A nanobody against bacterial ribosomal protein bS6

The nanobody covers a face of the β-sheet of bS6, a protein of the small ribosomal subunit, along with a neighboring loop. This surface mixes nonpolar and aromatic side chains with charged ones. All structures and binding outcomes here come from computation, not experiment.

Target: MKMRKYEMMVIFRPELSDEELDAQENLLKESVESKGGKWIETVKWGKRKFAYPIMKLTEGYYYIYYFYLPGSEVLNLKNEIKLNDKILRFMIVRKEEKRSVQ

Starting nanobody: QVQLQESGGGLVQAGDSLRLSCTTSGSINDDYFMGWFRQAPGEEREFGASINDGGDTNYADSVKGRFTISRDNAKNTVYLQMNSLKAEDTAVYYCAALDVTYGPPLRLTYYWGQGTQVTVSS

Backbone model:
């Protein structure tokens, strides 16, 4: 089983409270870890207005998450996220390992 | 496009305060999130603080209550005020700007400064 590092951006609905946003993070962490992954870091970027409406909303909360996940589980994670009505947009990008050579 | 330059790092004692500055060569406009990250020796770069175009701020738990991010748009500068510094705060501090392109495809673009060293002696 080959673990890869991923960067996932998630845009959440603007009406979520801080407590609801924390709960959403915990659900994503549990999903990643249940699939044999490992959570690394949460980066909170905050609320921002969109250049155009998304699902008739004009703003949302931006989070970027880093985690390890077996590559075979990425589609399963995506399918779970697509069913979450608190998430307006998401994107998962595989990241290269940190280079140690000069 | 955007070039970032950090300044204000140095050697200080535990308990001291220090203010970092991040000046941009291009306009910081409403399209960028701004943030500070840090990288301790032998560790990966980690999030410290962020500020959006509306002035809303976010902090990592490890610095909340001690660090304050702010911006001065007239000077194209973002600040990190660091109070009650601890030895664990020793790191290279990086200023970052994040641009998010909403159209297909959805894209993230990061702009990073060169970093400024902060060393906190016990």
């Amino acid at each position: 089983m080959k673990m890869r590092k991923y960067e996932m951006m998630v845009i959440f609905r603007p009406e979520l409270s801080d407590e609801e946003l924390d709960a959403q993070e915990n659900l994503l962490k549990e999903s990643v870890e249940s699939k044999g992954g490992k959570w690394i870091e949460t980066v909170k970027w905050g609320k921002r207005k969109f250049a155009y409406p998304i699902m008739k909303l004009t703003e949302g909360y931006y989070y970027i998450y880093y985690f390890y996940l077996p590559g075979s589980e990425v589609l399963n994670l995506k399918n779970e996220i697509k069913l979450n009505d608190k998430i307006l947009r998401f994107m998962i990008v595989r990241k290269e390992e940190k280079r140690s050579v000069q | 496009q955007v070039q970032l330059q950090e300044s204000g790092g140095g050697l200080v004692q535990a308990g001291d305060s220090l203010r970092l500055s991040c000046t941009t060569s291009g306009s910081i406009n409403d399209d960028y999130f701004m943030g500070w990250f840090r990288q301790a020796p032998g560790e990966e770069r980690e999030f410290g603080a962020s500020i959006n175009d509306g002035g809303d701020t976010n902090y990592a738990d490890s610095v909340k209550g001690r660090f304050t991010i702010s911006r001065d748009n007239a000077k194209n500068t973002v600040y990190l005020q660091m109070n009650s510094l601890k030895a664990e705060d020793t790191a290279v501090y990086y200023c970052a700007a994040l641009d998010v392109t909403y159209g297909p495809p959805l894209r993230l673009t990061y702009y990073w400064g060169q970093g400024t060293q902060v060393t906190v002696s016990s």

Numbering runs sequentially along each chain, without an antibody scheme. Each variant is built on and compared with the working design, the best so far.

In the binder, D30 of CDR1 makes a backbone hydrogen bond with target R48, and L98 of CDR3 rests on target W45. What does D30G/L98W do?

Prediction: The pair greatly destabilizes the complex, and no reliable binding arrangement emerges. Tryptophan may crowd W45, or glycine may loosen CDR1, but their effects cannot be separated.

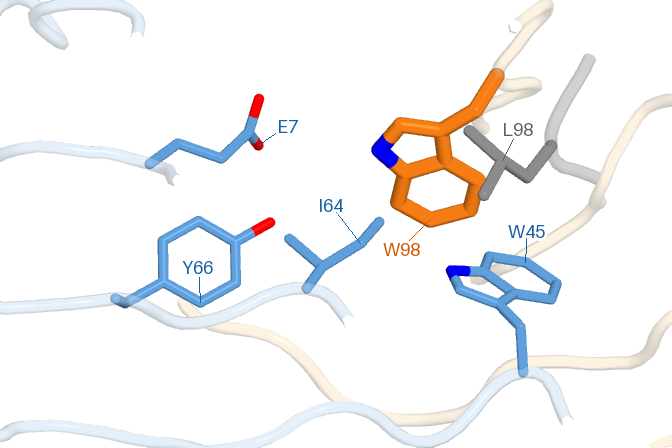
L98W beside target E7, W45, I64 and Y66, with the old side chain gray, the new one orange and target residues blue. Each close-up shows one of several predicted models, with close polar atoms joined by dashes; the discussion ignores those that don't recur across predictions.

What if D30, with its backbone bond to target R48, changes alone, as D30S?

Prediction: Binding is stronger, and D30S joins the working design. Serine only grazes R48, while binder G103 gains a backbone hydrogen bond with target Y52. The acid seems dispensable, though the local contacts do not explain the gain.

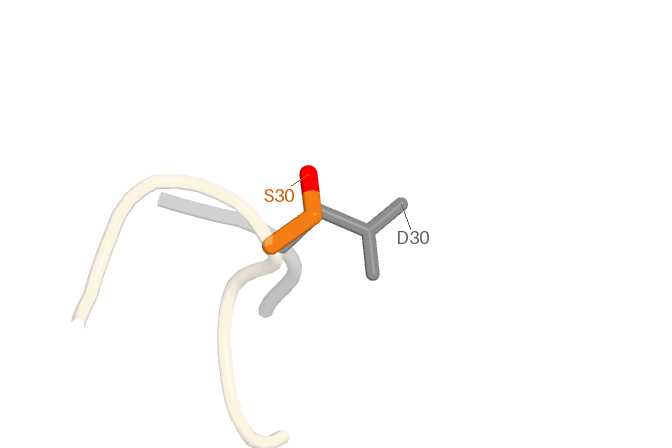
D30S, with no target residue near enough to be drawn.

In CDR3, P105 has no lasting target contact, while Y110 lies against target E7 and hydrogen-bonds to both it and target Y66. How does P105G/Y110I fare?

Prediction: Binding is far weaker. Isoleucine meets target M9 and I64 but cannot make tyrosine's hydrogen bonds. The binder shifts, and its F47 loses hold of target E41 and V43. The missing hydroxyl, a floppier loop or both could be responsible.

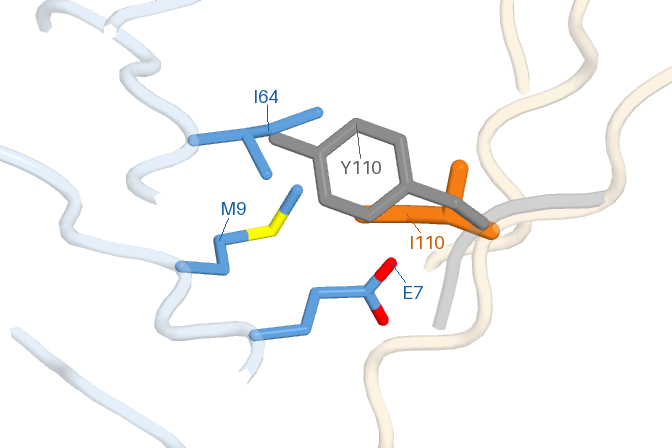
Y110I with target E7, M9 and I64, the old binder overlaid on the new pose.

Y102 in CDR3 touches target F50, A51, Y52, I54 and Y62, with a backbone hydrogen bond to Y52 and another hydrogen bond to Y62. What follows from Y102L?

Prediction: The mutation stabilizes the complex and is kept. Leucine retains F50, Y52 and I54 but makes neither hydrogen bond. A smaller nonpolar side chain may sit more comfortably against this target loop.

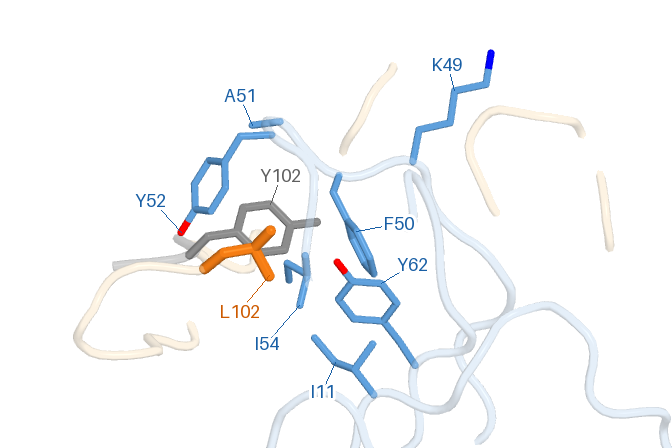
Y102L among target F50, A51, Y52, I54 and Y62.

V100 in CDR3 nestles against target M9 and Y62. What is the effect of V100Q?

Prediction: It is very harmful. Glutamine trades M9 for target R48, while binder L106 loses target F90 and M91, and binder Y110 loses its bond to target Y66. A long polar side chain probably suits this greasy spot poorly and unsettles the rest of CDR3.

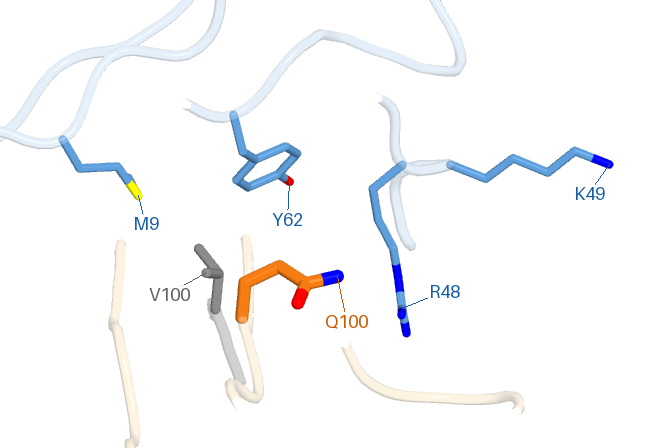
V100Q near target M9, R48 and Y62.

Y32 in CDR1 makes no consistent target contact, and L106 in CDR3 covers target M9, F90 and M91. What happens with Y32S/L106I?

Prediction: Binding is stronger, so both mutations are carried forward. Serine also stays clear of the target, and isoleucine keeps M9 and M91 while exchanging F90 for R89. Binder V100 gains a backbone hydrogen bond with target R48, although binder L102 leaves target Y52. The loops may settle better, but neither mutation can be credited alone.

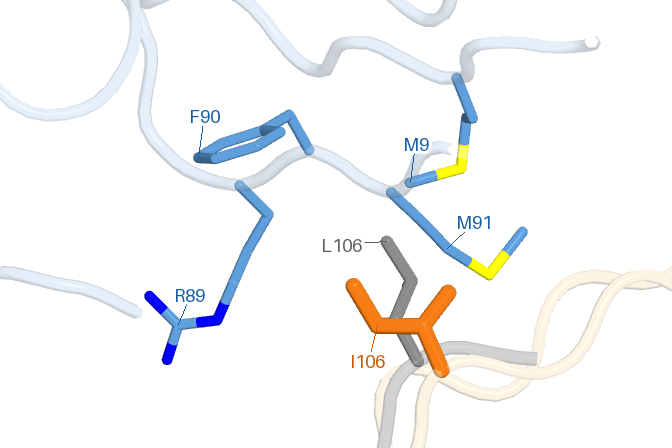
L106I with target M9, R89, F90 and M91.

The ring of F33 in CDR1 lies against target W45, G46, R48 and Y62. How does F33H compare?

Prediction: It destabilizes the complex. Histidine hydrogen-bonds to the target backbone at W45, G46 and K47 but gives up Y62, and the backbone bond with R48 passes from binder V100 to L98. The new polar contacts apparently do not repay the lost nonpolar packing.

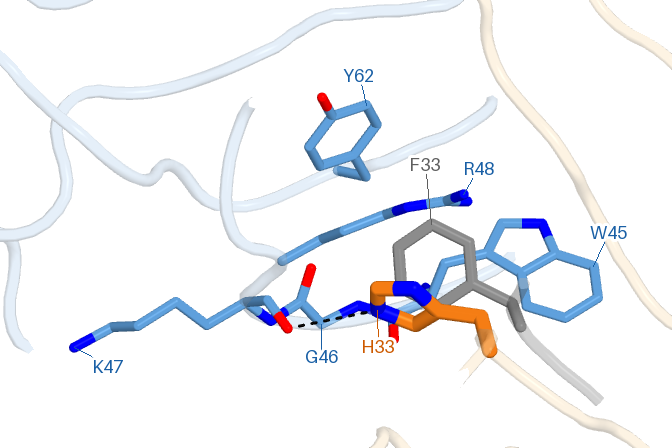
F33H alongside target W45, G46, K47, R48 and Y62.

L108 in CDR3 sits on target M9 and M91, and Y110 bonds to target E7 and Y66. What comes of L108F/Y110W?

Prediction: Binding is much weaker. Phenylalanine keeps both methionines, and tryptophan still bonds to E7 and reaches target W45 and I64. However, the Y66 bond disappears and binder I106 loses M9. Two larger side chains may crowd this part of the sheet.

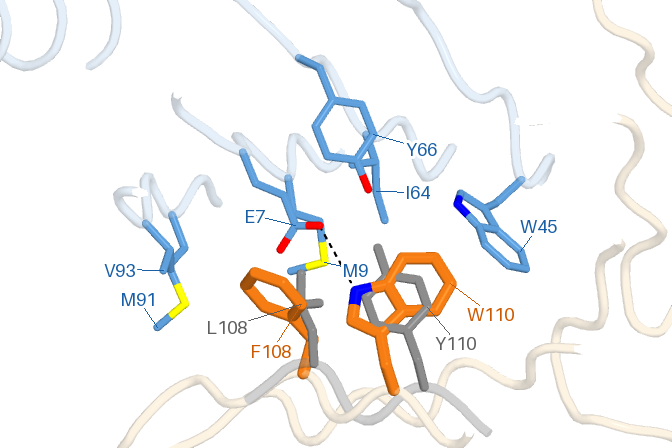
L108F/Y110W with target E7, M9, W45, I64, Y66 and M91.

Y110 hydrogen-bonds to target Y66 and to the acidic target E7. What does Y110R do?

Prediction: The change is harmful. Arginine forms a salt bridge with E7, but it loses Y66 and brings its positive charge near target K95. Binder V100 also loses its bond with target R48. A neutral ring that serves both E7 and Y66 seems to fit better than a charge.

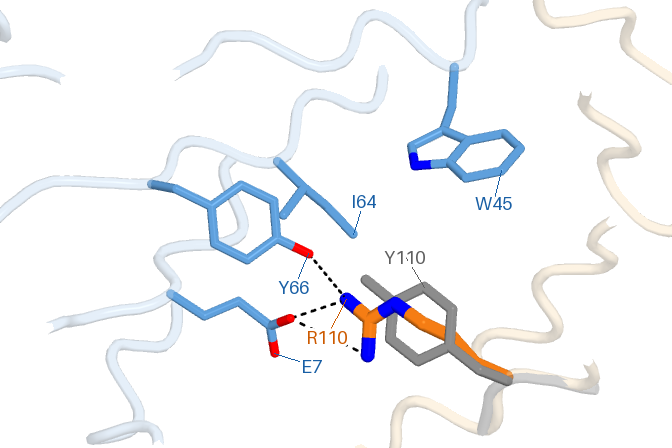
Y110R near target E7, W45, I64 and Y66.

In the working design, L102 touches only target F50. What is expected of L102W?

Prediction: It strongly destabilizes the complex. Tryptophan spreads over target I11, F50, A51, Y52, I54 and R89, yet the bonds from binder V100 to target R48 and binder Y110 to target Y66 are lost. As with tyrosine, wider contact here may come at the expense of how CDR3 sits.

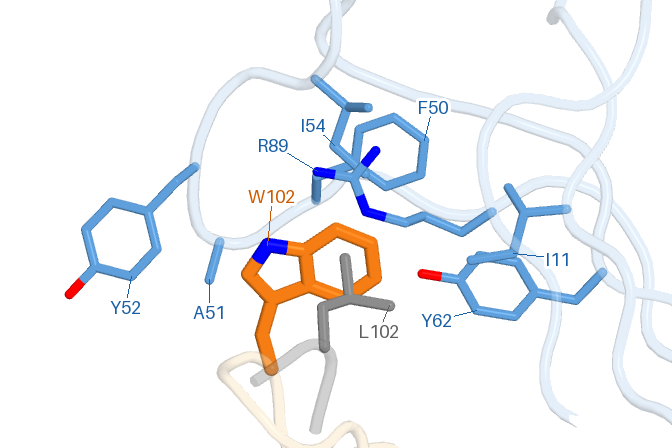
L102W among target I11, F50, A51, Y52, I54 and R89.

V100 contacts target M9 and Y62, and its backbone bonds with target R48. How does V100I fare?

Prediction: It is harmless but brings no clear gain, so valine stays. Isoleucine preserves all three contacts, probably because, unlike glutamine, it shares valine's branched, nonpolar character.

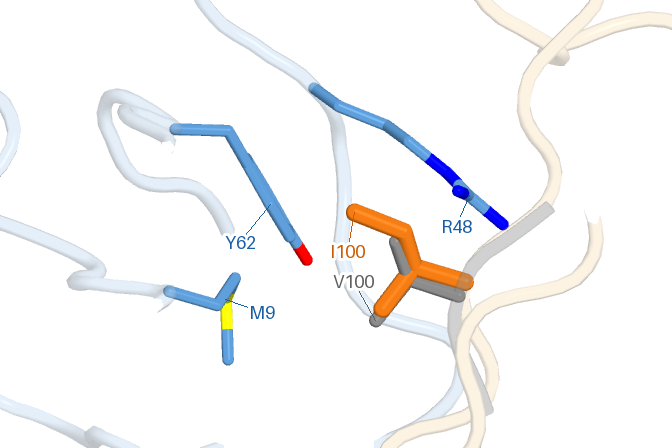
V100I with target M9, R48 and Y62.

L102 leans on target F50, while Y110 links target E7 and Y66. What is the result of L102F/Y110M?

Prediction: Binding is far weaker. Phenylalanine adds target A51 and Y52, including a backbone bond to Y52. Methionine lies on target W45 and I64 without tyrosine's hydrogen bonds, and binder V100 and I106 both lose target M9. The ring at 102 and the missing hydroxyl at 110 are both plausible causes.

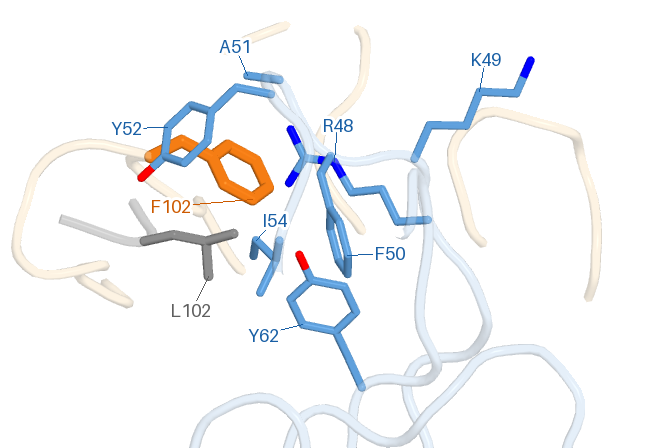
L102F beside target F50, A51, Y52, I54 and Y62.

D99 in CDR3 forms a salt bridge with target R48, and Y110 bonds to target E7 and Y66. What about D99W/Y110K?

Prediction: Together they are very harmful. Tryptophan finds no stable target partner. Lysine pairs with E7 and bonds to Y66 but, like arginine, approaches target K95. The lost R48 salt bridge and this repulsion may both contribute.

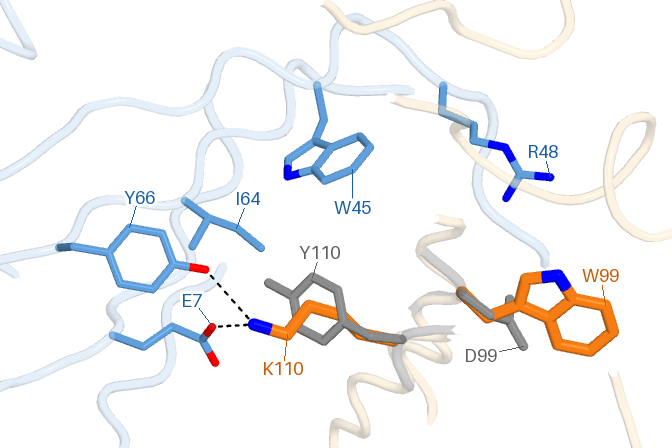
D99W/Y110K with target E7, W45, R48, I64 and Y66.

Starting again from D99 paired with target R48, and Y110 bonded to target E7 and Y66, what does D99G/Y110P do?

Prediction: The complex is greatly destabilized. Glycine makes no lasting contact, and proline touches E7 and target I64 without hydrogen bonds. The binder moves, pulling its F47 off target E41 and V43. Besides removing polar contacts, both mutations could reshape the CDR3 backbone.

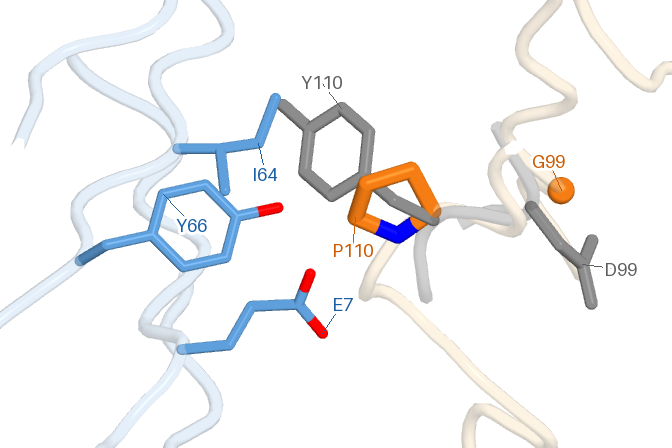
D99G/Y110P with target E7, I64 and Y66, the old binder overlaid on the new pose.

L108 rests on target M9 and M91. What happens with L108F by itself?

Prediction: Binding is weaker. The ring keeps both methionines and adds target E7, perhaps an awkward neighbor for a bulky nonpolar group. The loss is smaller than with L108F/Y110W, suggesting that Y110W added to the harm there.

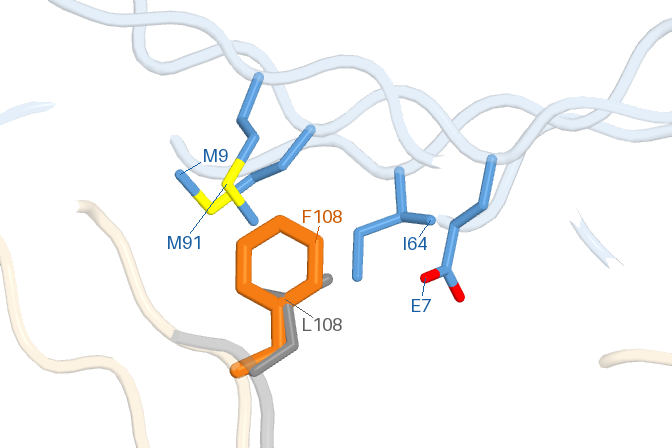
L108F near target E7, M9, I64 and M91.

S50 in CDR2 bonds to the backbone of target K44 and touches target W45, while L108 covers target M9 and M91. How does S50N/L108Y turn out?

Prediction: The pair is very harmful. Asparagine keeps serine's contacts. Tyrosine keeps the methionines, reaches target V93 and bonds to target E7, while binder Y110 loses its own E7 bond and binder V100 loses its bond with target R48. The two tyrosines may compete for E7, though a cost from S50N cannot be excluded.

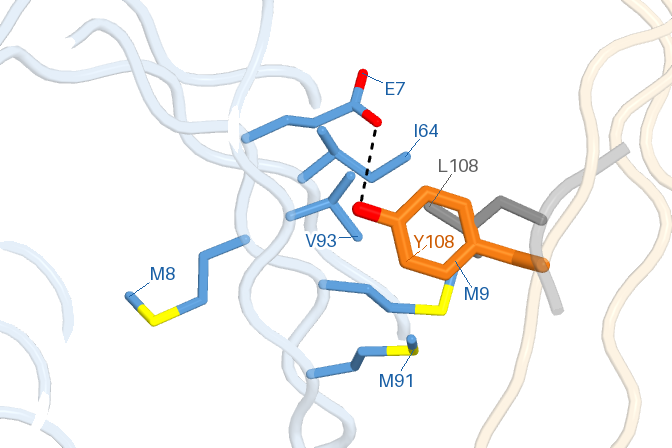
L108Y with target E7, M9, I64, M91 and V93.

The best design overall carries D30S/Y32S/Y102L/L106I. Its predicted binding is far stronger than that of the starting nanobody, and its interface is modelled with confidence.

Final nanobody: QVQLQESGGGLVQAGDSLRLSCTTSGSINSDSFMGWFRQAPGEEREFGASINDGGDTNYADSVKGRFTISRDNAKNTVYLQMNSLKAEDTAVYYCAALDVTLGPPIRLTYYWGQGTQVTVSS

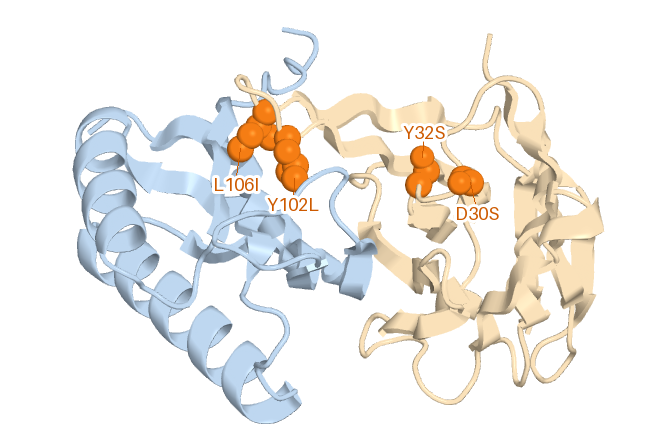
The whole final complex, with the target pale blue, the binder pale orange and side chains that differ from the start as orange spheres.

For this target, the predictions favor medium-sized aliphatic side chains in CDR3: valine or isoleucine at 100 against target M9 and Y62, leucine at 102 against target F50, and leucine at 108 over target M9 and M91. Binder I106 shares that methionine patch, though it was introduced only together with Y32S. Aromatic rings are favored in two places, with phenylalanine at 33 against target W45 and Y62, and tyrosine at 110 bonding to target E7 and Y66.

In the model, binder D31 and D99 pair with target R48, while serine is preferred to aspartate at 30. Binder F37, F47, S50, N52, N58 and L98 line the target strand from E41 to K47, although none was changed alone. The predictions argue against large rings at 102 and 108, polar replacements at 33 and 100, and giving up Y110, even for a salt bridge.